# An antibody interface on the S1 motif of ribosomal protein bS1

An aspartate on a strand, just ahead of a loop with two consecutive glycines, marks the site examined here. The target is an S1 motif domain of small ribosomal subunit protein bS1 from Buchnera aphidicola subsp. Schizaphis graminum, and the binder is an antibody Fv. All structures and binding effects are computed, and only experiments could confirm them.

Target sequence: GIEIKGIVKNLTDYGAFVDLGGVDGLLHITDMAWKRVKHPSEIVNVGDEINVKILKFDKERTRVSLGLK

Starting antibody: VH: QVQLVQSGAEVKKPGSSVKVSCKASGGSISSFPVGWVRQAPGQGLEWVGSVVPILGVANYARKFQGRVTITADKSSNIAYMELTSLRFEDTAVYYCARMTVTGSYDSSGGSSYPMDVWGQGTTVTVSS VL: QSALTQPPSASGSPGQSVTISCTGTYNYNLGNGSVSWYQQHAGKVPKLMIFEDSKRPSGVPDRFSGSKSGNTASLTVSGLQAEDEADYYCSSRDPSTYTYVFGGGTKLTVL

Computed backbone of the complex, before any changes:
């Protein structure tokens, strides 16, 4: 759970992509709040500066999973 | 207050390598990306690349791809830039900088990751 | 050549205003990213003056202002003071490639 700041790049139906300063992370919709969220735009908007936790990092695919909880 | 302190000046021969260090104090290097910028004598600023230290993911300017490696050691709080196959035109002052996260809903251009804290610079001279 | 074009020099007298332009080239469209401006006094490290086109970090006087319209950004220094004599660099970051670019720099002389 280390926190890092990032900026929301774009939204999809399943989550938000966040620019972490040279790598994208995925903030999946299920990791955005303690309650069910129907669309990421209920929580974040493109251009937002957010503090996120790194949930896991797949080094082989350069895929970073993020959470807001 | 975050401060960045770089290693001392280096004199290198063409074809050799240099590794410049950038130690953070007053904060964890894991909390921000670290950028590297160089400036040849009498010239402007030139982007070299960056690293996201917590993940170890680096990005390099195309000009340096294949010759530069940018890393971070979270435990020592130090970022590094290594440039290989040195040429005379690599003579420059090399800066590290904290890339800070800024943005707002009303920002017109998206993320810039400006460099708000700079190291003092490390002079690298490539001379035969 | 720099990806961003700046005039190599600019000048003004104390109390006047000077505007420094920063224009994207065919290699880089400024509409793709936000603009930062850096001040560098001779022999010193660069200092961030403007980010996100027009925002000032804490401690930067409000006589420094920035704007961007289309492919051109501008830094305006009003109420010129002798201490404003320095080199000024625009920069922009492409969020799709994470690449930073700088302008070639403008030497501002205060007459």
């Amino acid at each position: 759970g280390i926190e890092i700041k990032g900026i929301v790049k774009n939204l999809t139906d399943y989550g938000a992509f966040v620019d972490l300063g040279g790598v994208d992370g995925l903030l999946h919709i299920t990791d955005m709040a303690w309650k069910r969220v129907k669309h990421p735009s209920e929580i974040v908007n493109v251009g937002d500066e957010i503090n996120v936790k790194i949930l896991k990092f797949d080094k082989e695919r350069t895929r970073v999973s993020l959470g807001l909880k | 207050q975050v401060q960045l302190v770089q290693s001392g000046a280096e004199v290198k021969k063409p074809g050799s390598s240099v590794k410049v260090s950038c130690k953070a104090s007053g904060g964890s290097i894991s909390s921000f990306p670290v950028g590297w910028v160089r400036q040849a004598p009498g010239q402007g600023l030139e982007w070299v690349g960056s690293v996201v230290p917590i993940l170890g993911v680096a990005n390099y300017a195309r000009k340096f791809q294949g010759r530069v490696t940018i890393t971070a050691d979270k435990s020592s709080n130090i970022a590094y830039m290594e440039l290989t196959s040195l040429r005379f035109e690599d003579t420059a002052v090399y800066y590290c900088a904290r890339m800070t996260v800024t943005g707002s809903y009303d920002s017109s251009g998206g993320s810039s990751y400006p460099m708000d804290v700079w190291g003092q610079g490390t002079t690298v001279t490539v001379s035969s | 050549q720099s990806a961003l074009t700046q005039p190599p020099s600019a000048s003004g007298s104390p109390g006047q205003s000077v505007t420094i332009s920063c224009t994207g080239t065919y290699n880089y469209n400024l509409g793709n990213g936000s603009v930062s401006w850096y001040q560098q006094h001779a022999g010193k490290v660069p200092k961030l003056m403007i980010f996100e086109d027009s925002k000032r970090p804490s401690g930067v006087p409000d006589r420094f202002s920035g704007s961007k319209s289309g492919n051109t950004a501008s830094l305006t220094v009003s109420g010129l003071q002798a201490e404003d004599e320095a080199d000024y660099y625009c920069s922009s970051r492409d969020p799709s490639t994470y690449t930073y670019v700088f302008g070639g720099g403008t030497k501002l002389t205060v007459l």

Numbering is sequential along each chain. In the starting model, target Asp19 forms a salt bridge with light-chain Arg93, heavy-chain Tyr113 lies alongside it, and CDR-H2 covers a hydrophobic patch nearby. Each candidate is built from, and compared with, the best design so far, called the parent sequence.

## Target Asp19 and its surroundings

The first candidate changes light-chain tyrosine 98 to glutamate. The tyrosine rests against target Asp19, Gly22 and Val23 and hydrogen-bonds to Asp24. This substitution is expected to weaken the complex, and it is not kept. No reliable pose emerges, but exchanging an aromatic ring for a negative charge near two aspartates plausibly costs packing and adds repulsion.

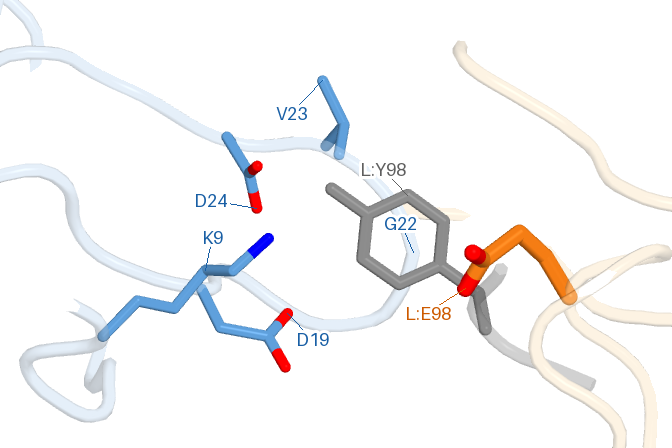
Light-chain tyrosine 98 to glutamate, with the old side chain in gray, the new one in orange and target residues, including Asp19 and Asp24, in blue. These views use one predicted model apiece and draw its polar contacts as dashes; the discussion ignores those that don't recur across predictions.

Heavy-chain glycine 103 to serine adds a side chain to a residue that grazes target Glu49. With the serine in place, predicted binding is about the same as for the parent sequence, which stands. Ser103 makes a backbone hydrogen bond to target Glu49, and light-chain Pro95 makes another to target Lys9. New hydrogen bonds need not bring a net gain, perhaps because they replace bonds to water.

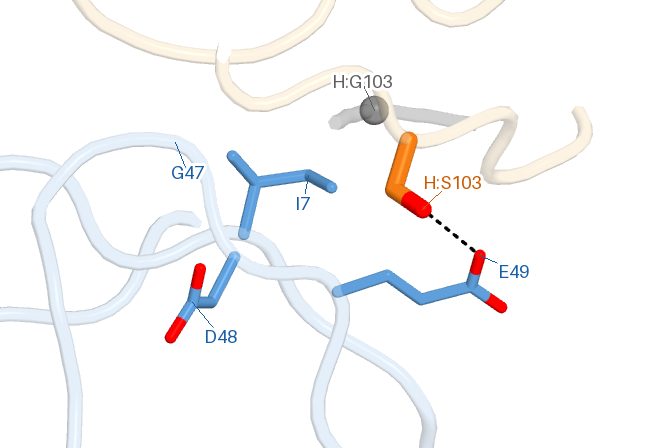
Heavy-chain glycine 103 to serine, shown with target Ile7, Gly47, Asp48 and Glu49.

The next candidate combines heavy-chain leucine 55 to histidine, threonine 102 to glutamate and tyrosine 113 to glutamate with light-chain proline 95 to phenylalanine. Leu55 sits on target Ile54, Phe57 and Val64, while Thr102 and Pro95 only brush target Glu49 and Lys9, respectively. Tyr113 contacts target Ile7, Asp19, Leu20 and Gly21 and hydrogen-bonds to the backbone of Asp19 and Gly21. Given these substitutions, the model expects greatly diminished binding, and none is retained. The pose is uncertain. Polar replacements for the well-packed Leu55 and Tyr113 are likely causes, although neither is tested alone.

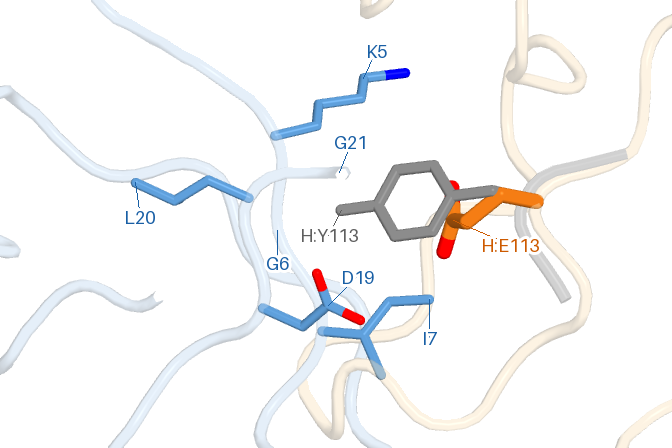
Heavy-chain tyrosine 113 to glutamate, laid onto the parent's pose, with target Ile7, Asp19, Leu20 and Gly21.

## CDR-H2, the glycine loop and the hydrophobic patch

Within CDR-H2, one candidate changes heavy-chain serine 50 to asparagine, valine 52 to leucine, leucine 55 to asparagine and valine 57 to tryptophan. Ser50 skims target Gly21 and Val52 rests on it. Leu55 covers the hydrophobic patch, and Val57 meets target Val23 and Phe57. Against the parent sequence, this variant loses heavily on predicted affinity and is dropped. It cannot be placed with confidence. Larger side chains may crowd the glycine loop, and asparagine may suit the patch poorly, but these effects cannot be separated.

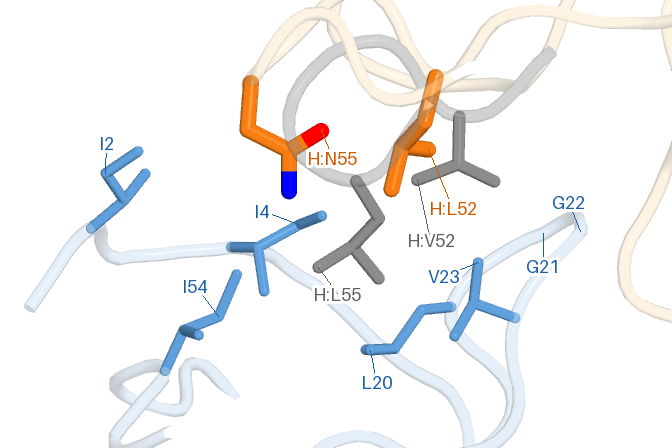
Heavy-chain valine 52 to leucine and leucine 55 to asparagine, with target Gly21, Gly22, Val23 and Ile54.

Another combination joins heavy-chain leucine 55 to valine, valine 57 to isoleucine and serine 104 to glutamine with light-chain tyrosine 98 to lysine. The first two positions face the patch, Ser104 just reaches target Gly47, and Tyr98 contacts target Asp19 and Asp24. The computed call is no appreciable difference, so the parent sequence stays.

Val55 keeps the leucine's partners, Ile57 adds target Thr62, and Gln104 has no stable contact. Lys98 forms salt bridges with both aspartates but approaches the like charge of target Lys9. Elsewhere, heavy-chain Ser30 and Tyr113 and light-chain Arg93 gain contacts, while heavy-chain Val52 leaves target Gly21. The patch appears to accept other aliphatic side chains, though gains and losses may be cancelling.

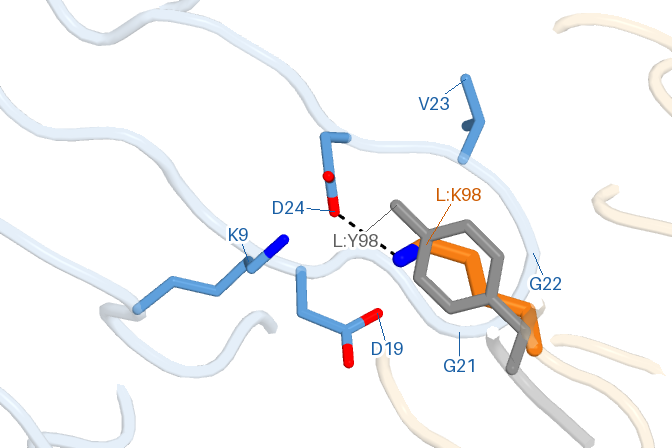
Light-chain tyrosine 98 to lysine, with target Lys9, Asp19 and Asp24.

Heavy-chain asparagine 59 to tyrosine replaces an amide that hydrogen-bonds to the backbone of target Gly22. The substitution is expected to weaken the complex greatly and is discarded. With no dependable pose, the reason is an inference: a long aromatic side chain may not fit where a compact one reaches the backbone.

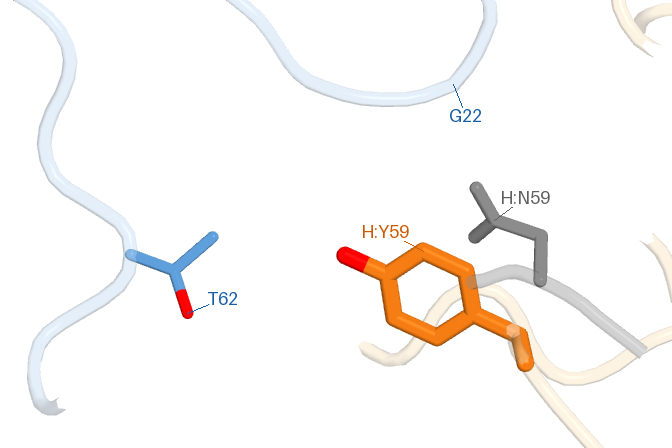
Heavy-chain asparagine 59 to tyrosine, with target Gly22 and Thr62.

## CDR-H3 and the neighbouring loops

Heavy-chain aspartate 106 to histidine alters a CDR-H3 residue with no lasting target contact. With the histidine in place, predicted binding is stronger, and this candidate becomes the parent sequence. His106 has no lasting contact either, and heavy-chain Val57 loses its packing against target Phe57, so the contacts do not explain the gain. Removing a negative charge may help at a site rich in acidic residues.

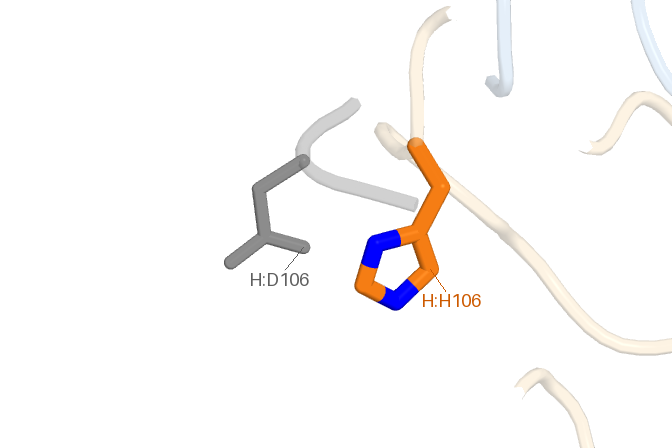
Heavy-chain aspartate 106 to histidine, with the earlier binder laid onto the new pose and no target residue near enough to draw.

On this background come heavy-chain isoleucine 54 to valine and threonine 102 to aspartate, with light-chain proline 95 to isoleucine and tyrosine 98 to tryptophan. Heavy-chain Ile54 touches target Ile2 and Ile54, while Thr102 and Pro95 lightly meet target Glu49 and Lys9. Tyr98 now hydrogen-bonds to target Lys9 as well as Asp24. Given this set, the model expects diminished binding, and the parent sequence is retained.

Val54 keeps its partners and Ile95 settles against target Lys9. However, Asp102 lies near the like charge of target Glu49, and Trp98 loses the tyrosine's hydrogen bonds and its contact with target Asp19. Either change could contribute.

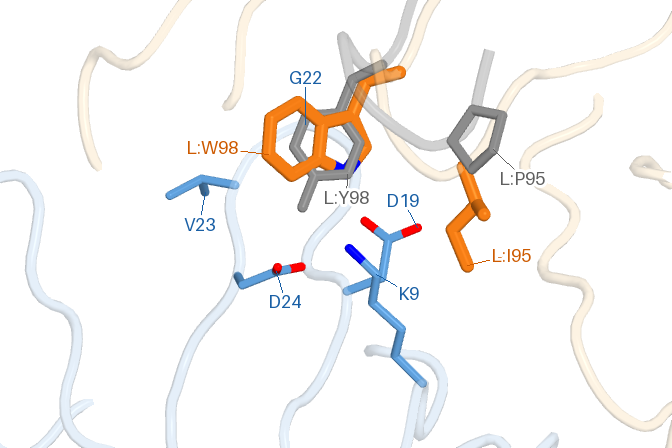
Light-chain tyrosine 98 to tryptophan and proline 95 to isoleucine, with target Lys9, Asp19 and Asp24.

Heavy-chain serine 111 to phenylalanine enlarges a residue lying against target Ile7. Against the parent sequence, the variant loses on predicted affinity and is set aside. The ring reaches target Ile7, Val8, Lys9 and Gly47, so broader contact is not sufficient. Its bulk may strain the loop, or the position may favor a hydroxyl.

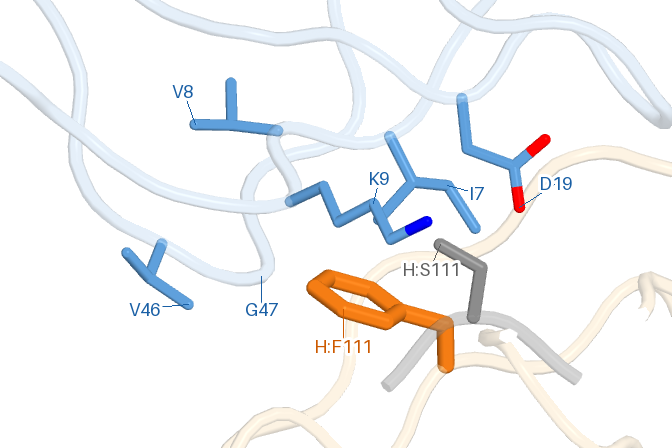
Heavy-chain serine 111 to phenylalanine, with target Ile7, Val8, Lys9 and Gly47.

Heavy-chain asparagine 59 to histidine returns to the residue bonded to the backbone of target Gly22. The computed call is worse, and asparagine stays. Histidine preserves the hydrogen bond and also presses against Gly22. Taken with the tyrosine result, this suggests that rings fit here less well than the small amide.

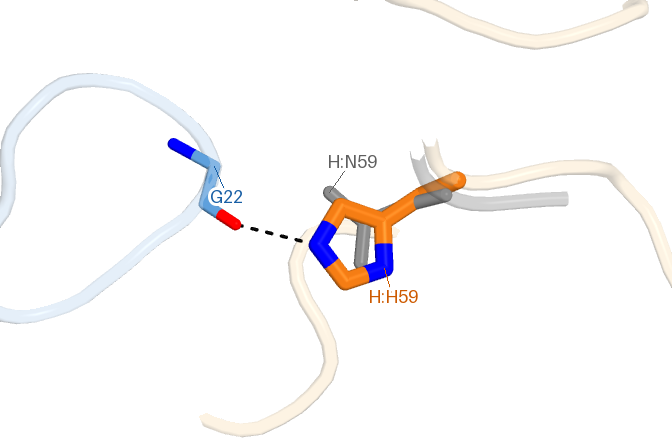
Heavy-chain asparagine 59 to histidine, with target Gly22.

## CDR-L3 and the target aspartates

Light-chain arginine 93 to lysine conserves the charge that pairs with target Asp19. The substitution is expected to weaken the complex and is not adopted. Lysine still forms the salt bridge, so charge alone does not account for the preference. Arginine's broad, planar guanidinium group may meet the carboxylate with better geometry.

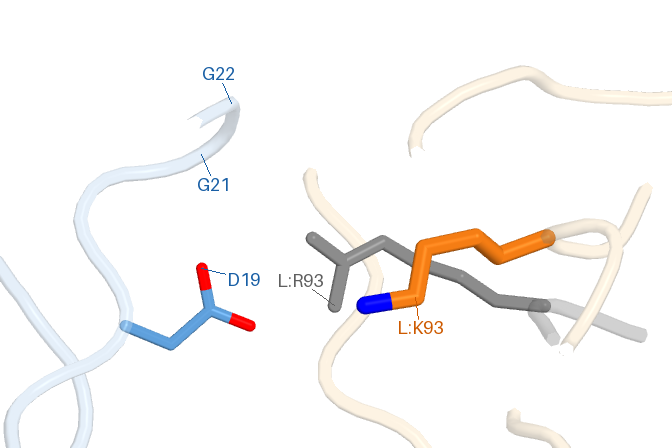
Light-chain arginine 93 to lysine, with target Asp19, Gly21 and Gly22.

Light-chain arginine 93 to tryptophan exchanges the same partner of target Asp19 for an aromatic residue. With tryptophan in place, modelled binding is weaker than for the parent sequence, so arginine remains. Trp93 makes no persistent contact, and light-chain Tyr98 also loses its hold on Asp19. The missing guanidinium group is again a plausible cause.

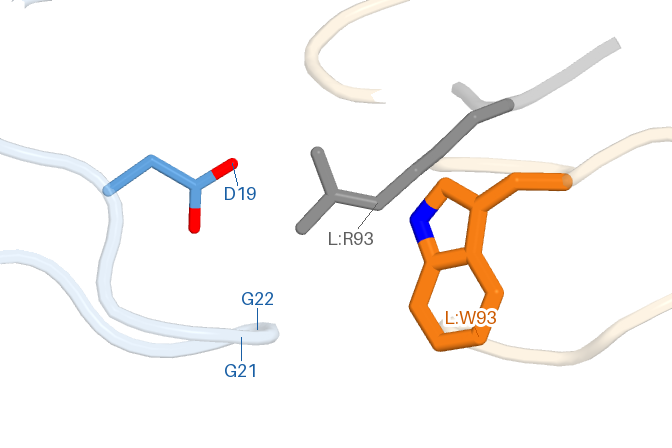
Light-chain arginine 93 to tryptophan, with target Asp19, Gly21 and Gly22.

Light-chain tyrosine 98 to arginine replaces the residue that hydrogen-bonds to target Lys9 and Asp24 and lies over Asp19, Gly22 and Val23. Given the arginine, the model expects diminished binding, and tyrosine is kept. Arg98 forms a salt bridge with target Asp24 but loses Asp19 and sits near the positive Lys9. Because this surface carries both charges, a neutral hydroxyl probably suits it better than glutamate or arginine. The earlier lysine tied only alongside other substitutions.

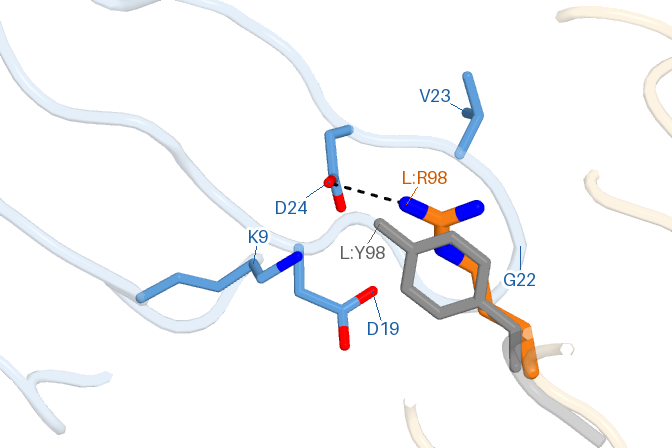
Light-chain tyrosine 98 to arginine, with target Lys9, Asp19 and Asp24.

## CDR-H3 along target Ile7, Asp48 and Glu49

A candidate confined to CDR-H3 changes heavy-chain methionine 99 to leucine, valine 101 to serine, tyrosine 105 to lysine and serine 111 to threonine. Met99 and Tyr105 make only glancing contact with target Gly21 and Asp48, respectively. Val101 rests on target Ile7 and Glu49, and Ser111 on target Ile7. Against the parent sequence, the variant wins on predicted affinity, and all four substitutions are carried forward.

Ser101 keeps the valine's partners and hydrogen-bonds to target Glu49. Thr111 contacts target Ile7, Lys9 and Asp19, hydrogen-bonding to the aspartate. Leu99 remains marginal, Lys105 has no settled partner, and light-chain Pro95 and Tyr98 gain hydrogen bonds involving backbone atoms. Small hydroxyl side chains that both pack and bond to carboxylates may explain the gain, but no single substitution can be credited.

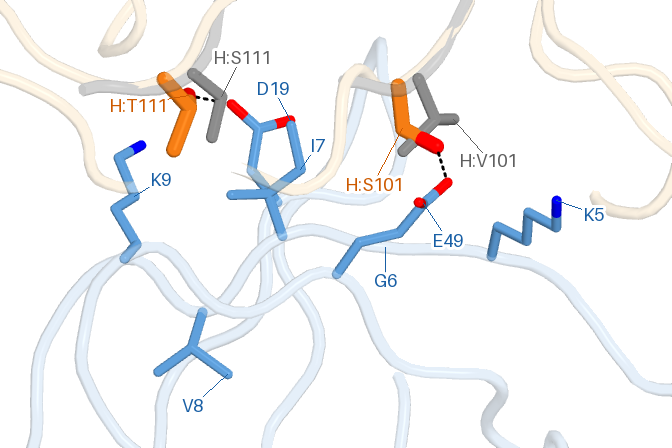
Heavy-chain valine 101 to serine and serine 111 to threonine, with target Ile7, Lys9, Asp19 and Glu49.

Heavy-chain threonine 102 to glutamate now appears alone, at a position that grazes target Ile7 and Glu49. The computed call is better, making this the parent sequence. Glu102 itself scarcely meets target Glu49, while heavy-chain Ser104 gains contact with target Ile7 and heavy-chain Thr111 leaves target Lys9. The direct contacts do not explain the gain, which may reflect a shift in the loop. Glutamate's length might also let its charge avoid Glu49 more easily than the earlier aspartate could.

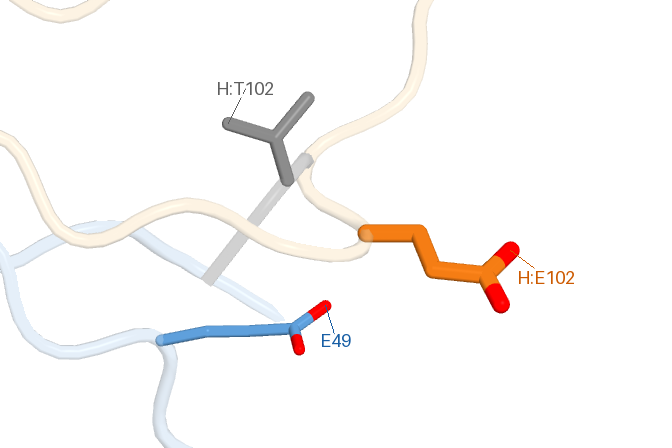
Heavy-chain threonine 102 to glutamate, with target Glu49.

Heavy-chain lysine 105 to leucine replaces a side chain that, in the current parent sequence, forms a salt bridge with target Asp48. The substitution is expected to weaken the complex greatly, and lysine is retained. No trustworthy pose results. Loss of the salt bridge is a likely factor, although earlier parents carried tyrosine here, so the need for lysine may depend on the remodelled loop.

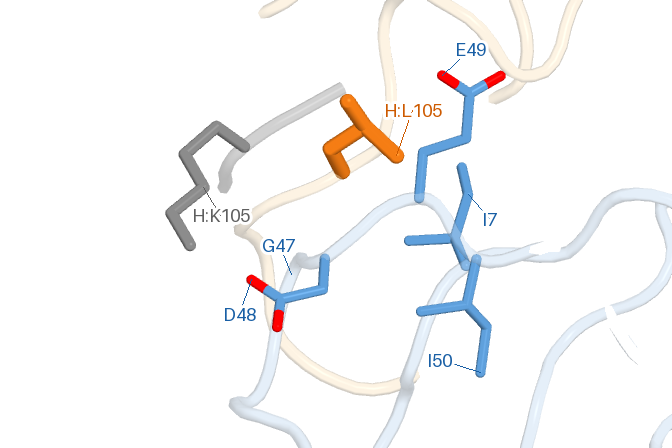
Heavy-chain lysine 105 to leucine, laid onto the parent's pose, with target Gly47, Asp48 and Glu49.

Heavy-chain glycine 109 to tryptophan alters a residue in faint contact with target Lys9 and Val46. With tryptophan in place, predicted binding is weaker than for the parent sequence, and glycine stays. The indole finds no stable partner on the target, and the loop may need glycine's small size or backbone freedom.

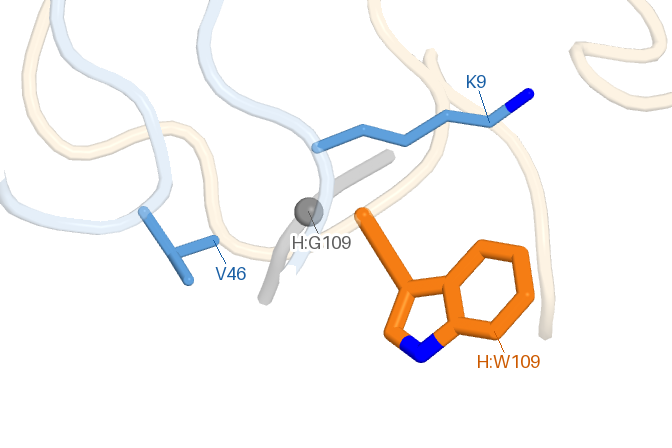
Heavy-chain glycine 109 to tryptophan, with target Lys9 and Val46.

## The interface as a whole

The best design carries heavy-chain Leu99, Ser101, Glu102, Lys105, His106 and Thr111, all in CDR-H3. It is predicted to bind far better than the starting antibody, and its interface is modelled with confidence.

Final antibody: VH: QVQLVQSGAEVKKPGSSVKVSCKASGGSISSFPVGWVRQAPGQGLEWVGSVVPILGVANYARKFQGRVTITADKSSNIAYMELTSLRFEDTAVYYCARLTSEGSKHSSGGTSYPMDVWGQGTTVTVSS VL: QSALTQPPSASGSPGQSVTISCTGTYNYNLGNGSVSWYQQHAGKVPKLMIFEDSKRPSGVPDRFSGSKSGNTASLTVSGLQAEDEADYYCSSRDPSTYTYVFGGGTKLTVL

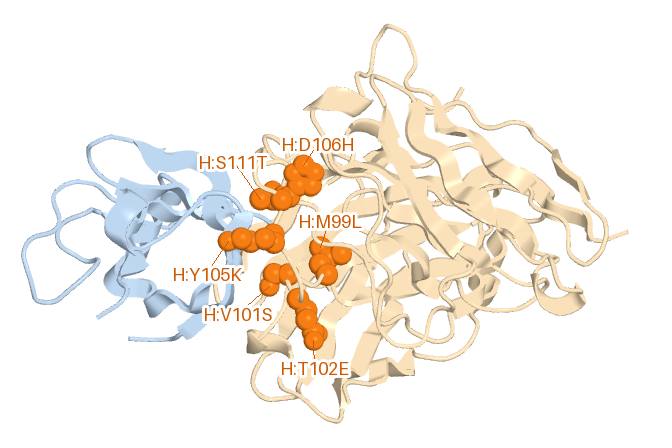
The final complex, with the target in pale blue, the binder in pale orange and side chains that differ from the start as orange spheres.

Around target Asp19 and the glycine loop, the predictions favor closely matched polar partners. These are light-chain Arg93 for the salt bridge, light-chain Tyr98 for packing and hydrogen bonding at target Asp24, and compact heavy-chain Asn59 for the backbone of target Gly22. Heavy-chain Tyr113 spans this region, and aliphatic residues at heavy-chain positions 54, 55 and 57 cover the hydrophobic patch, although these four positions are varied only in combinations.

Along CDR-H3, the favored design has small hydroxyl residues at heavy-chain positions 101 and 111, facing target Glu49 and Asp19, and lysine at 105, facing target Asp48. Heavy-chain Glu102 and His106 are each favored despite little or no direct contact. The predictions disfavor rings at heavy-chain positions 59, 109 and 111, leucine at heavy-chain 105, lysine or tryptophan at light-chain 93, and glutamate or arginine at light-chain 98. Overall, they favor side chains matched to the local space and polarity over those that simply touch more of the target.